# Fitting an antibody to a helix on a DUF2922 protein

A glutamine sits partway along a helix of our target, a DUF2922 domain-containing protein from the Terrabacteria group. Its side chain offers both a hydrogen-bonding tip and a short hydrocarbon stem, and the starting antibody Fv gathers several residues around it. All structures and binding outcomes here are computed predictions, with no affinity measurements behind them.

Target, possibly one domain of the protein: MAKVLQLQFATQLDKTATLSIENPKEPIDPLVVKQAMTAIIQSNVFNSTSGALTGIKGAHVIDRSVTPIPIN

Starting design: VH: EVQLVESGGGLVQPGGSLRLSCAASGFDLDSYAMHWVRQAPGKGLEWVASIFDYVGLISYADSVKGRFTISADTSKNTAYLQMNSLRAEDTAVYYCARAHFEPRGPNKYTSYFDYWGQGTLVTVSS VL: DIQMTQSPSSLSASVGDRVTITCRASQSTSNDVAWYQQKPGKAPKLLIYSDSILQSGVPSRFSGSRSGTDFTLTISSLQPEDFATYYCQQHGSSGLTYTFGQGTKVEIK

In silico complex, binder last:
């Protein structure tokens, strides 16, 4: 199963923007994630429809599984 | 402990190529922003290139764009600087450095180079 | 892009003197400044980050401050081991880019 690391940012217009990292390196170190999010904000190259990224809101991992139902 | 060791410097003719290596130990290189900073003899520090592989960010100084390529090999915990079309003004000691990023408050963020290697000398001369 | 102009380019002072080094940004930004010390034949060493915060292990005689686009490194009582060249550094406005001042060489009489 593929995991997705979602990075949630505040924007200039007080909305939330999300950037996703597919198949993040494990184990996921919160300090490394915070460094990465800070670098993303400082780089000022990621824009959203609600403006530039201005702050860190949070991060979480989505880990999804699919169980096929045999109907044939 | 964190250590950075540069290698690959040497004498090269103008128009030539050279690849520098920065071997990291004590941390996972792809989890931090890594940089090359150079210093021409008797001169100041000049930032050259950055890579933050975890988030896919790469930047170059205007003076080296199109000629230099920064990369990382996570299996070897090593960063590289491929230098092509070398010029006399590229003569310098090349340092690799690790950056730290720190939030200071709302909308205020800073970064600085917390660890440096010993440097490797590149001389471009006929 | 942002340029950092450092002054003076060199100075000589006696042990115990108060030394002030200034770095001026060409444009107003919210970006903070870091200060580095470099001794001959050695790599730079971080002294101060976020304008005024001392790196661990740095003596308290070092301090940093900011006024608008002017950034200042102060050594309150110069010691013989402070012979070195000092550089300011600021993050650029786009990408993971950086700019250093030209450096200030401090010589002890």
């Amino acid at each position: 199963m593929a995991k997705v690391l979602q990075l949630q940012f505040a924007t200039q217009l007080d909305k939330t923007a999300t950037l996703s990292i597919e198949n993040p390196k494990e184990p996921i170190d919160p300090l490394v994630v915070k460094q990465a999010m800070t670098a993303i904000i400082q780089s000022n190259v990621f824009n959203s429809t609600s403006g530039a990224l201005t702050g860190i809101k949070g991060a979480h991992v989505i880990d999804r599984s699919v169980t096929p139902i045999p109907i044939n | 402990e964190v250590q950075l060791v540069e290698s690959g410097g040497g004498l090269v003719q103008p128009g030539g190529s050279l690849r520098l290596s920065c071997a990291a130990s004590g941390f996972d290189l792809d989890s931090y922003a890594m940089h090359w900073v150079r210093q021409a003899p008797g001169k100041g520090l000049e930032w050259v290139a950055s890579i933050f592989d975890y988030v896919g960010l790469i930047s170059y100084a205007d003076s080296v764009k199109g000629r230099f390529t920064i990369s990382a090999d996570t299996s070897k915990n090593t960063a590289y600087l491929q230098m092509n079309s070398l010029r006399a003004e590229d003569t310098a000691v090349y340092y690799c450095a690790r950056a730290h990023f720190e939030p200071r408050g709302p909308n205020k963020y800073t970064s600085y180079f917390d660890y440096w290697g010993q440097g490797t000398l590149v001389t471009v001369s006929s | 892009d942002i340029q950092m102009t450092q002054s003076p380019s060199s100075l000589s002072a006696s042990v115990g003197d108060r030394v002030t080094i200034t770095c001026r940004a060409s444009q107003s930004t919210s970006n903070d400044v870091a200060w580095y010390q470099q001794k001959p034949g050695k790599a730079p060493k971080l002294l101060i980050y976020s304008d005024s915060i001392l790196q661990s292990g740095v003596p308290s005689r070092f301090s940093g401050s900011r006024s608008g686009t002017d950034f200042t490194l102060t050594i309150s009582s110069l010691q013989p081991e402070d012979f070195a060249t000092y550089y300011c550094q600021q993050h650029g406005s786009s990408g993971l880019t950086y700019t250093f001042g030209q450096g200030t060489k401090v010589e002890i009489k």

Numbering runs sequentially along each chain. Antibody residues carry VH or VL, and all others belong to the target.

That glutamine is Q35. The VH loops cover its helix, with VH D28 and VH D30 forming salt bridges to nearby K25, while VL CDR-L3 meets the helix's end at Q42 and S43. Each trial is compared with the working design, the best so far.

## 1. What does VL G95M do in CDR-L3?

Prediction: VL G95M binds far worse and is dropped.

VL G95 hydrogen-bonds to S43, backbone to backbone. With methionine there, the antibody has no reliable modelled pose. Such a close approach may leave little room for a side chain, or require a bend that only glycine makes easily.

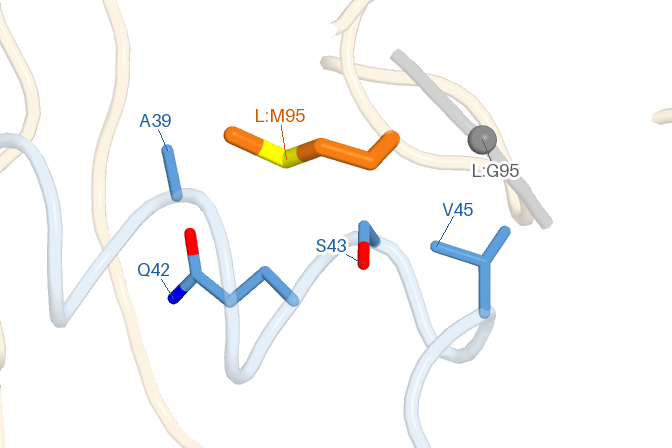
VL G95M near target Q42 and S43, with the old side chain gray, the new one orange and target residues blue. Each close-up shows one of several predicted models, with close polar atoms joined by dashes; the text counts only contacts that most of the models share.

## 2. How does VL S94K fare next door?

Prediction: VL S94K boosts binding and joins the working design.

Serine grazes S43 and V45. The longer lysine also brushes N44, while VH F52 loses its packing on Q35. Extra reach toward the loop beyond the helix may help, but these light contacts do not really explain the gain.

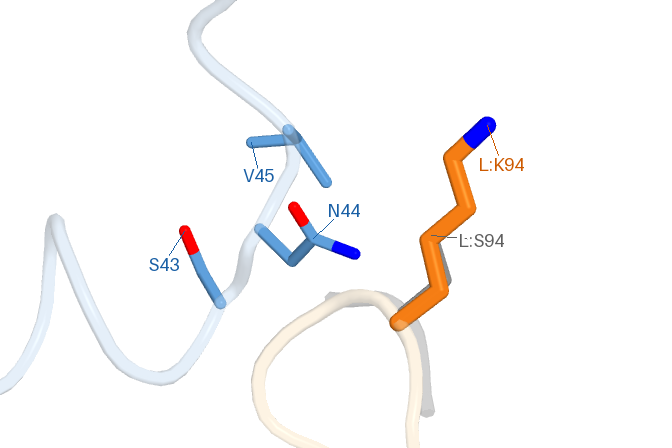
VL S94K beside target S43, N44 and V45.

## 3. What happens with VL G95Y?

Prediction: Binding is far worse with VL G95Y, so glycine stays.

The backbone hydrogen bond to S43 gives way to an uncertain placement of the whole antibody. A rigid ring apparently suits this close approach no better than flexible methionine.

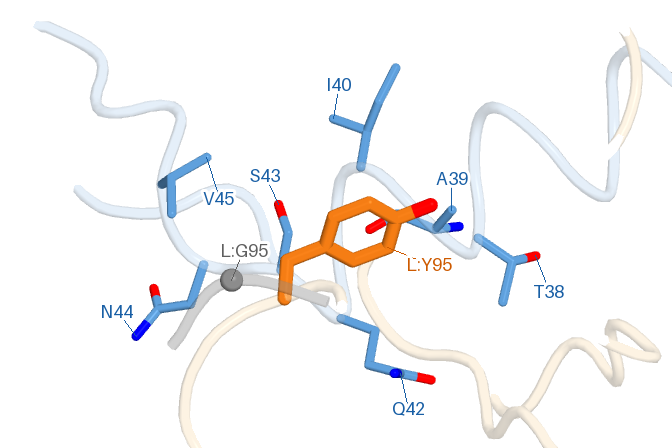
VL G95Y laid onto the earlier design's pose, near target Q42, S43 and N44.

## 4. What does VH F101P do in CDR-H3?

Prediction: VH F101P sharply diminishes binding and is discarded.

VH F101 lies along the helix against Q35, T38, A39 and Q42, and its backbone hydrogen-bonds to Q35. The proline variant finds no convincing pose. Losing the broad aromatic surface is a likely cause, and proline also constrains the backbone.

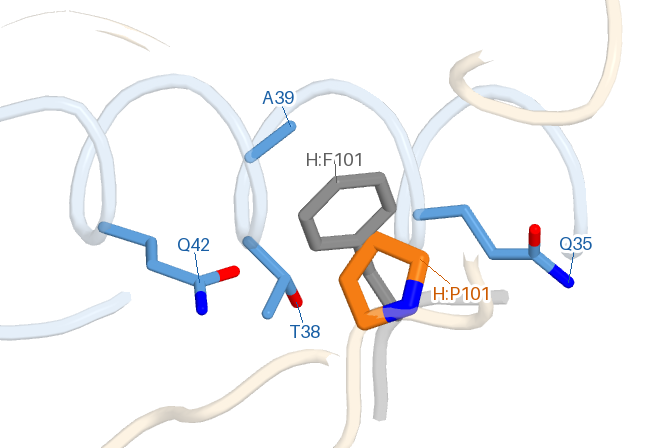
VH F101P against target Q35, T38, A39 and Q42.

## 5. Where does VL G95A leave the design?

Prediction: VL G95A binds far worse, and glycine is kept.

Alanine adds only a methyl group beside the backbone bond to S43, yet the complex can no longer be placed with confidence. Small, flexible and aromatic replacements all fare alike, suggesting a need for glycine itself.

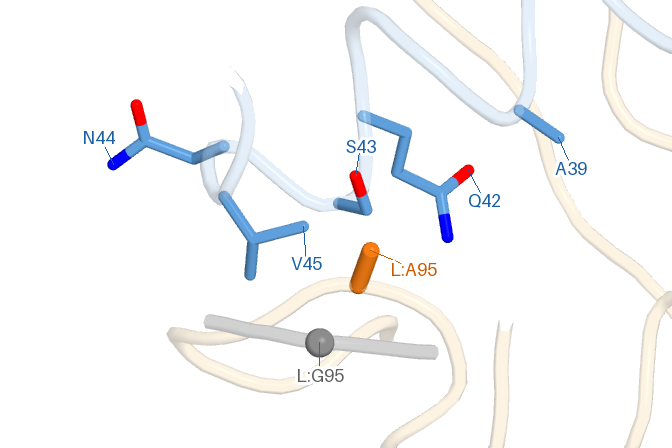
VL G95A laid onto the earlier design's pose, near target Q42, S43 and V45.

## 6. What comes of VH N107L in CDR-H3?

Prediction: Binding is essentially unchanged by VH N107L, which is not adopted.

Asparagine only skims T54, on a strand, whereas leucine packs against it. VH F52 regains Q35 and the VL S93 backbone hydrogen-bonds to N44, but VL L96 loses its packing on S43. These shifts may cancel, or this edge of the site may matter little.

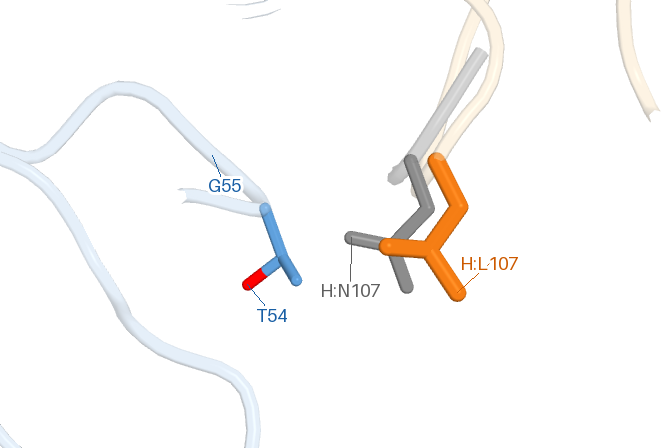
VH N107L beside target T54 and G55.

## 7. How does VH F52I play out in CDR-H2?

Prediction: With VH F52I the antibody binds far worse, so phenylalanine remains.

The ring rests on A36 and A39, whose small side chains leave a shallow patch on the helix. Isoleucine yields no trustworthy pose. It is also hydrophobic, so the ring's flat shape and reach probably matter.

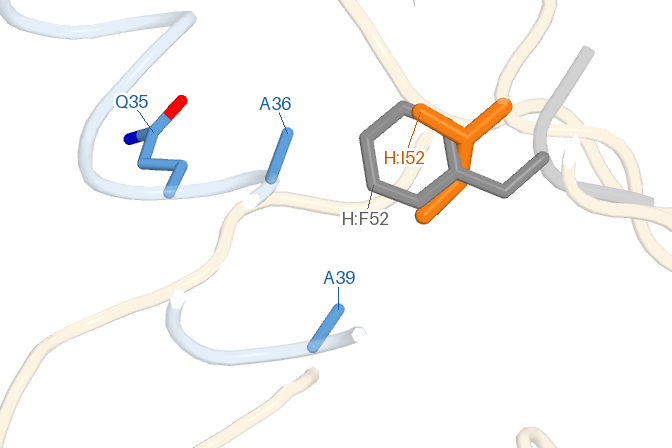
VH F52I near target Q35, A36 and A39.

## 8. What is the effect of VH Y32D in CDR-H1?

Prediction: VH Y32D diminishes binding and is set aside.

Tyrosine packs on Q35. Aspartate hydrogen-bonds to it instead, and VL L96 slips off S43. The new bond probably cannot repay the lost ring and the cost of drawing a charge out of water.

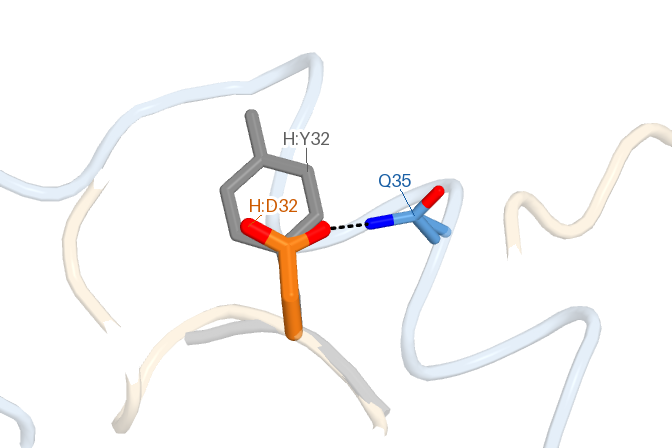
VH Y32D beside target Q35.

## 9. And what about VH Y32F?

Prediction: VH Y32F binds about as well, and tyrosine stays.

Phenylalanine packs on Q35 just as tyrosine does. Together with the aspartate result, this suggests that the ring does the work and the hydroxyl is dispensable.

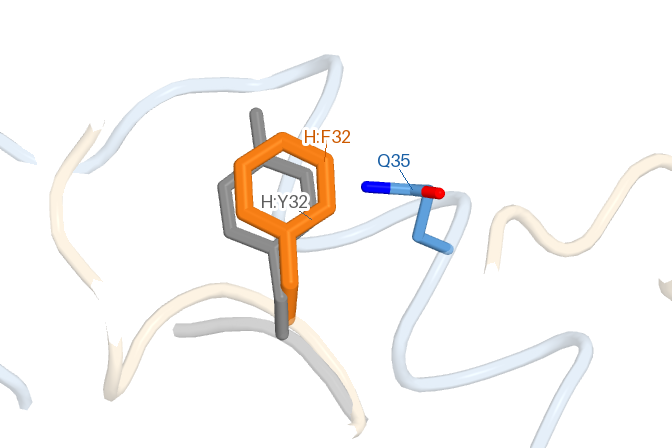
VH Y32F beside target Q35.

## 10. What does VH Y54M change in CDR-H2?

Prediction: VH Y54M binds better and is carried forward.

Tyrosine packs on L5, I21 and A36, a hydrophobic patch where strands meet the helix. Methionine keeps I21 and A36. Elsewhere, the VH S31 backbone hydrogen-bonds to Q35, VL N31 hydrogen-bonds to Q42, and VH P103 packs on T38. VH S31 leaves V32, VH V55 leaves A36, and VH H100 loses its hydrogen bond to Q35. A slimmer, flexible side chain may let the antibody settle more comfortably.

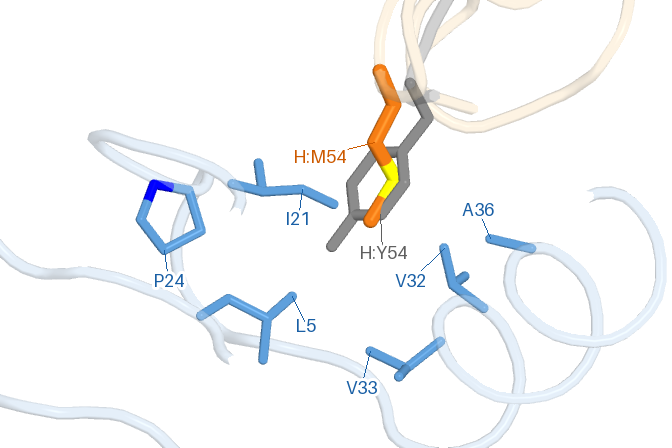
VH Y54M among target L5, I21, V32 and A36.

## 11. How does VH E102D fare in CDR-H3?

Prediction: Binding gets worse with VH E102D, so glutamate is retained.

Both acids make only glancing contact with T38. Meanwhile, Q42 swaps its hydrogen bond with VL N31 for one with VL H91. The contacts offer no clear explanation, though the shorter side chain might disturb the loop's shape.

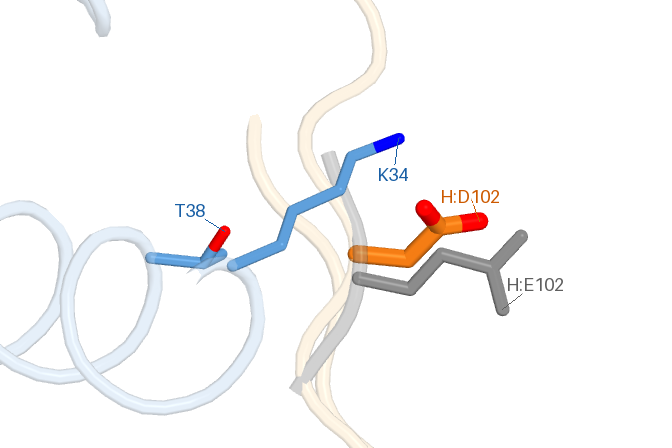
VH E102D near target K34 and T38.

## 12. What follows from VH H100F in CDR-H3?

Prediction: VH H100F boosts binding and enters the working design.

By now histidine hardly touches Q35. Phenylalanine packs against it and extends to L31. A larger, nonpolar ring plausibly makes a better cover for the leucine and the glutamine's stem.

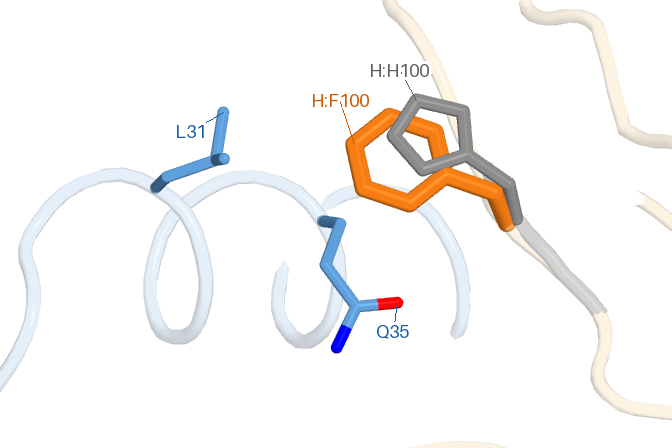
VH H100F against target L31 and Q35.

## 13. What does VH F101R do along the helix?

Prediction: VH F101R binds far worse and is left behind.

Phenylalanine spans Q35, T38, A39 and Q42, while the arginine variant has no dependable pose. None of those residues offers an opposite charge. As with proline, the likely common cause is the missing aromatic ring.

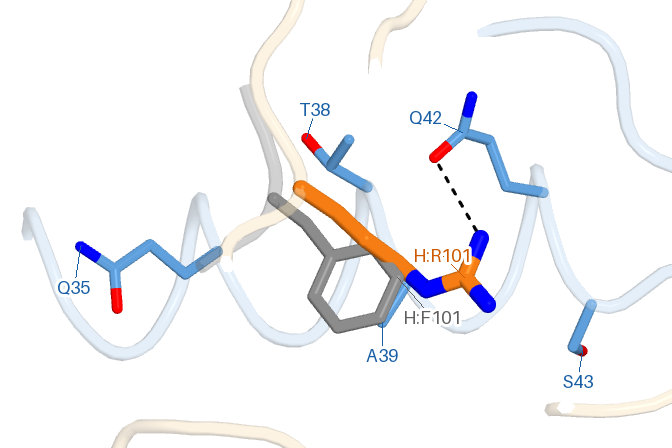
VH F101R near target Q35, T38, A39 and Q42.

## 14. What happens with VL K94Q in CDR-L3?

Prediction: VL K94Q makes little difference to binding, and lysine stays.

In the working design, lysine now hydrogen-bonds to the N44 backbone. Glutamine merely brushes S43, N44 and V45. Neither that bond nor the charge seems essential, so the earlier gain over serine may reflect length.

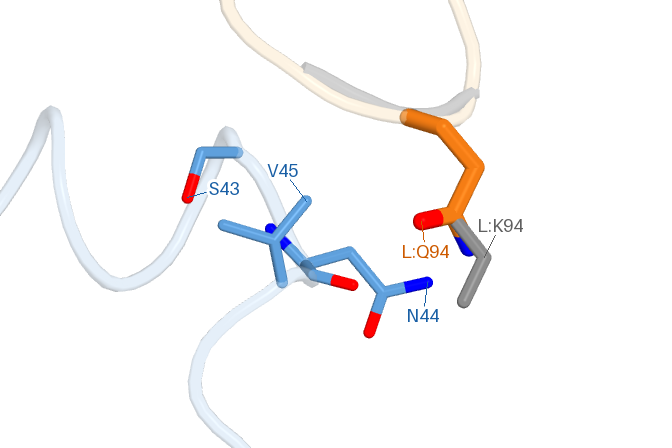
VL K94Q beside target S43, N44 and V45.

## 15. What is the effect of VL N31D in CDR-L1?

Prediction: Binding holds roughly level with VL N31D, which is not taken up.

Asparagine hydrogen-bonds to Q42, whereas aspartate keeps no lasting target contact. The bond probably adds little, perhaps because other antibody residues already engage Q42.

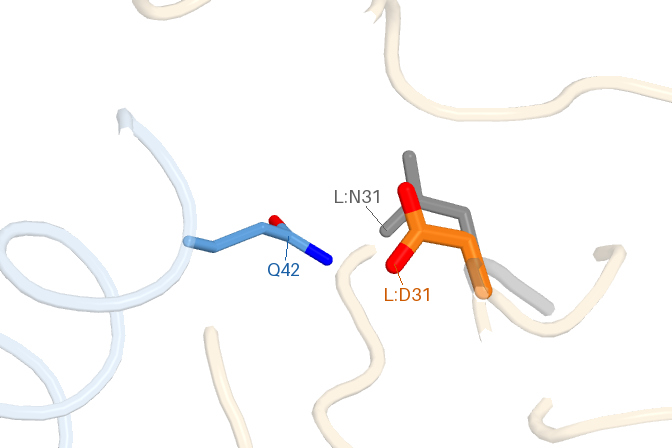
VL N31D near target Q42.

## What this target wants

The best design carries VL S94K, VH Y54M and VH H100F. It is predicted to bind far better than the start, with a confidently modelled interface.

Final design: VH: EVQLVESGGGLVQPGGSLRLSCAASGFDLDSYAMHWVRQAPGKGLEWVASIFDMVGLISYADSVKGRFTISADTSKNTAYLQMNSLRAEDTAVYYCARAFFEPRGPNKYTSYFDYWGQGTLVTVSS VL: DIQMTQSPSSLSASVGDRVTITCRASQSTSNDVAWYQQKPGKAPKLLIYSDSILQSGVPSRFSGSRSGTDFTLTISSLQPEDFATYYCQQHGSKGLTYTFGQGTKVEIK

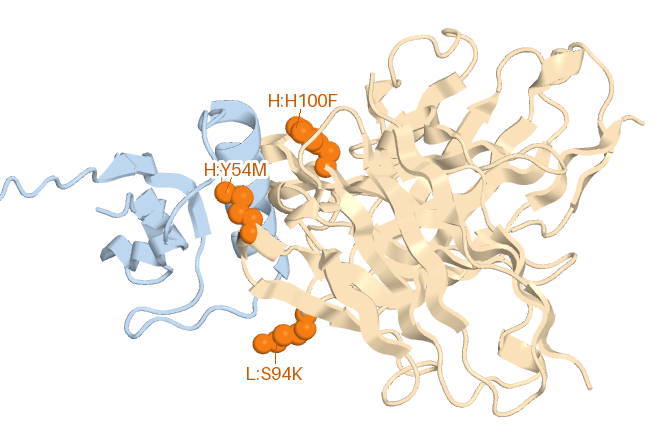
The final complex, with the target pale blue, the antibody pale orange and side chains that differ from the start as orange spheres.

The predictions favor aromatic rings along the helix: phenylalanine at VH 100 over L31 and Q35, at VH 101 from Q35 to Q42, and at VH 52 over A36 and A39. Either tyrosine or phenylalanine serves at VH 32. Methionine is preferred to tyrosine at VH 54, beside I21 and A36.

At the helix's end, they favor glycine at VL 95 for its backbone bond to S43, and a long polar residue at VL 94. The acidic contacts with K25 and the hydrogen bonds from VH Y109 and VH S111 to Q42 persist, though no trial mutates those residues.

Avoid adding a side chain at VL 95, trading the helix-facing rings for charged or non-aromatic residues, or shortening VH E102. On this target, predicted binding appears to depend more on well-shaped packing than on any single side-chain hydrogen bond tested.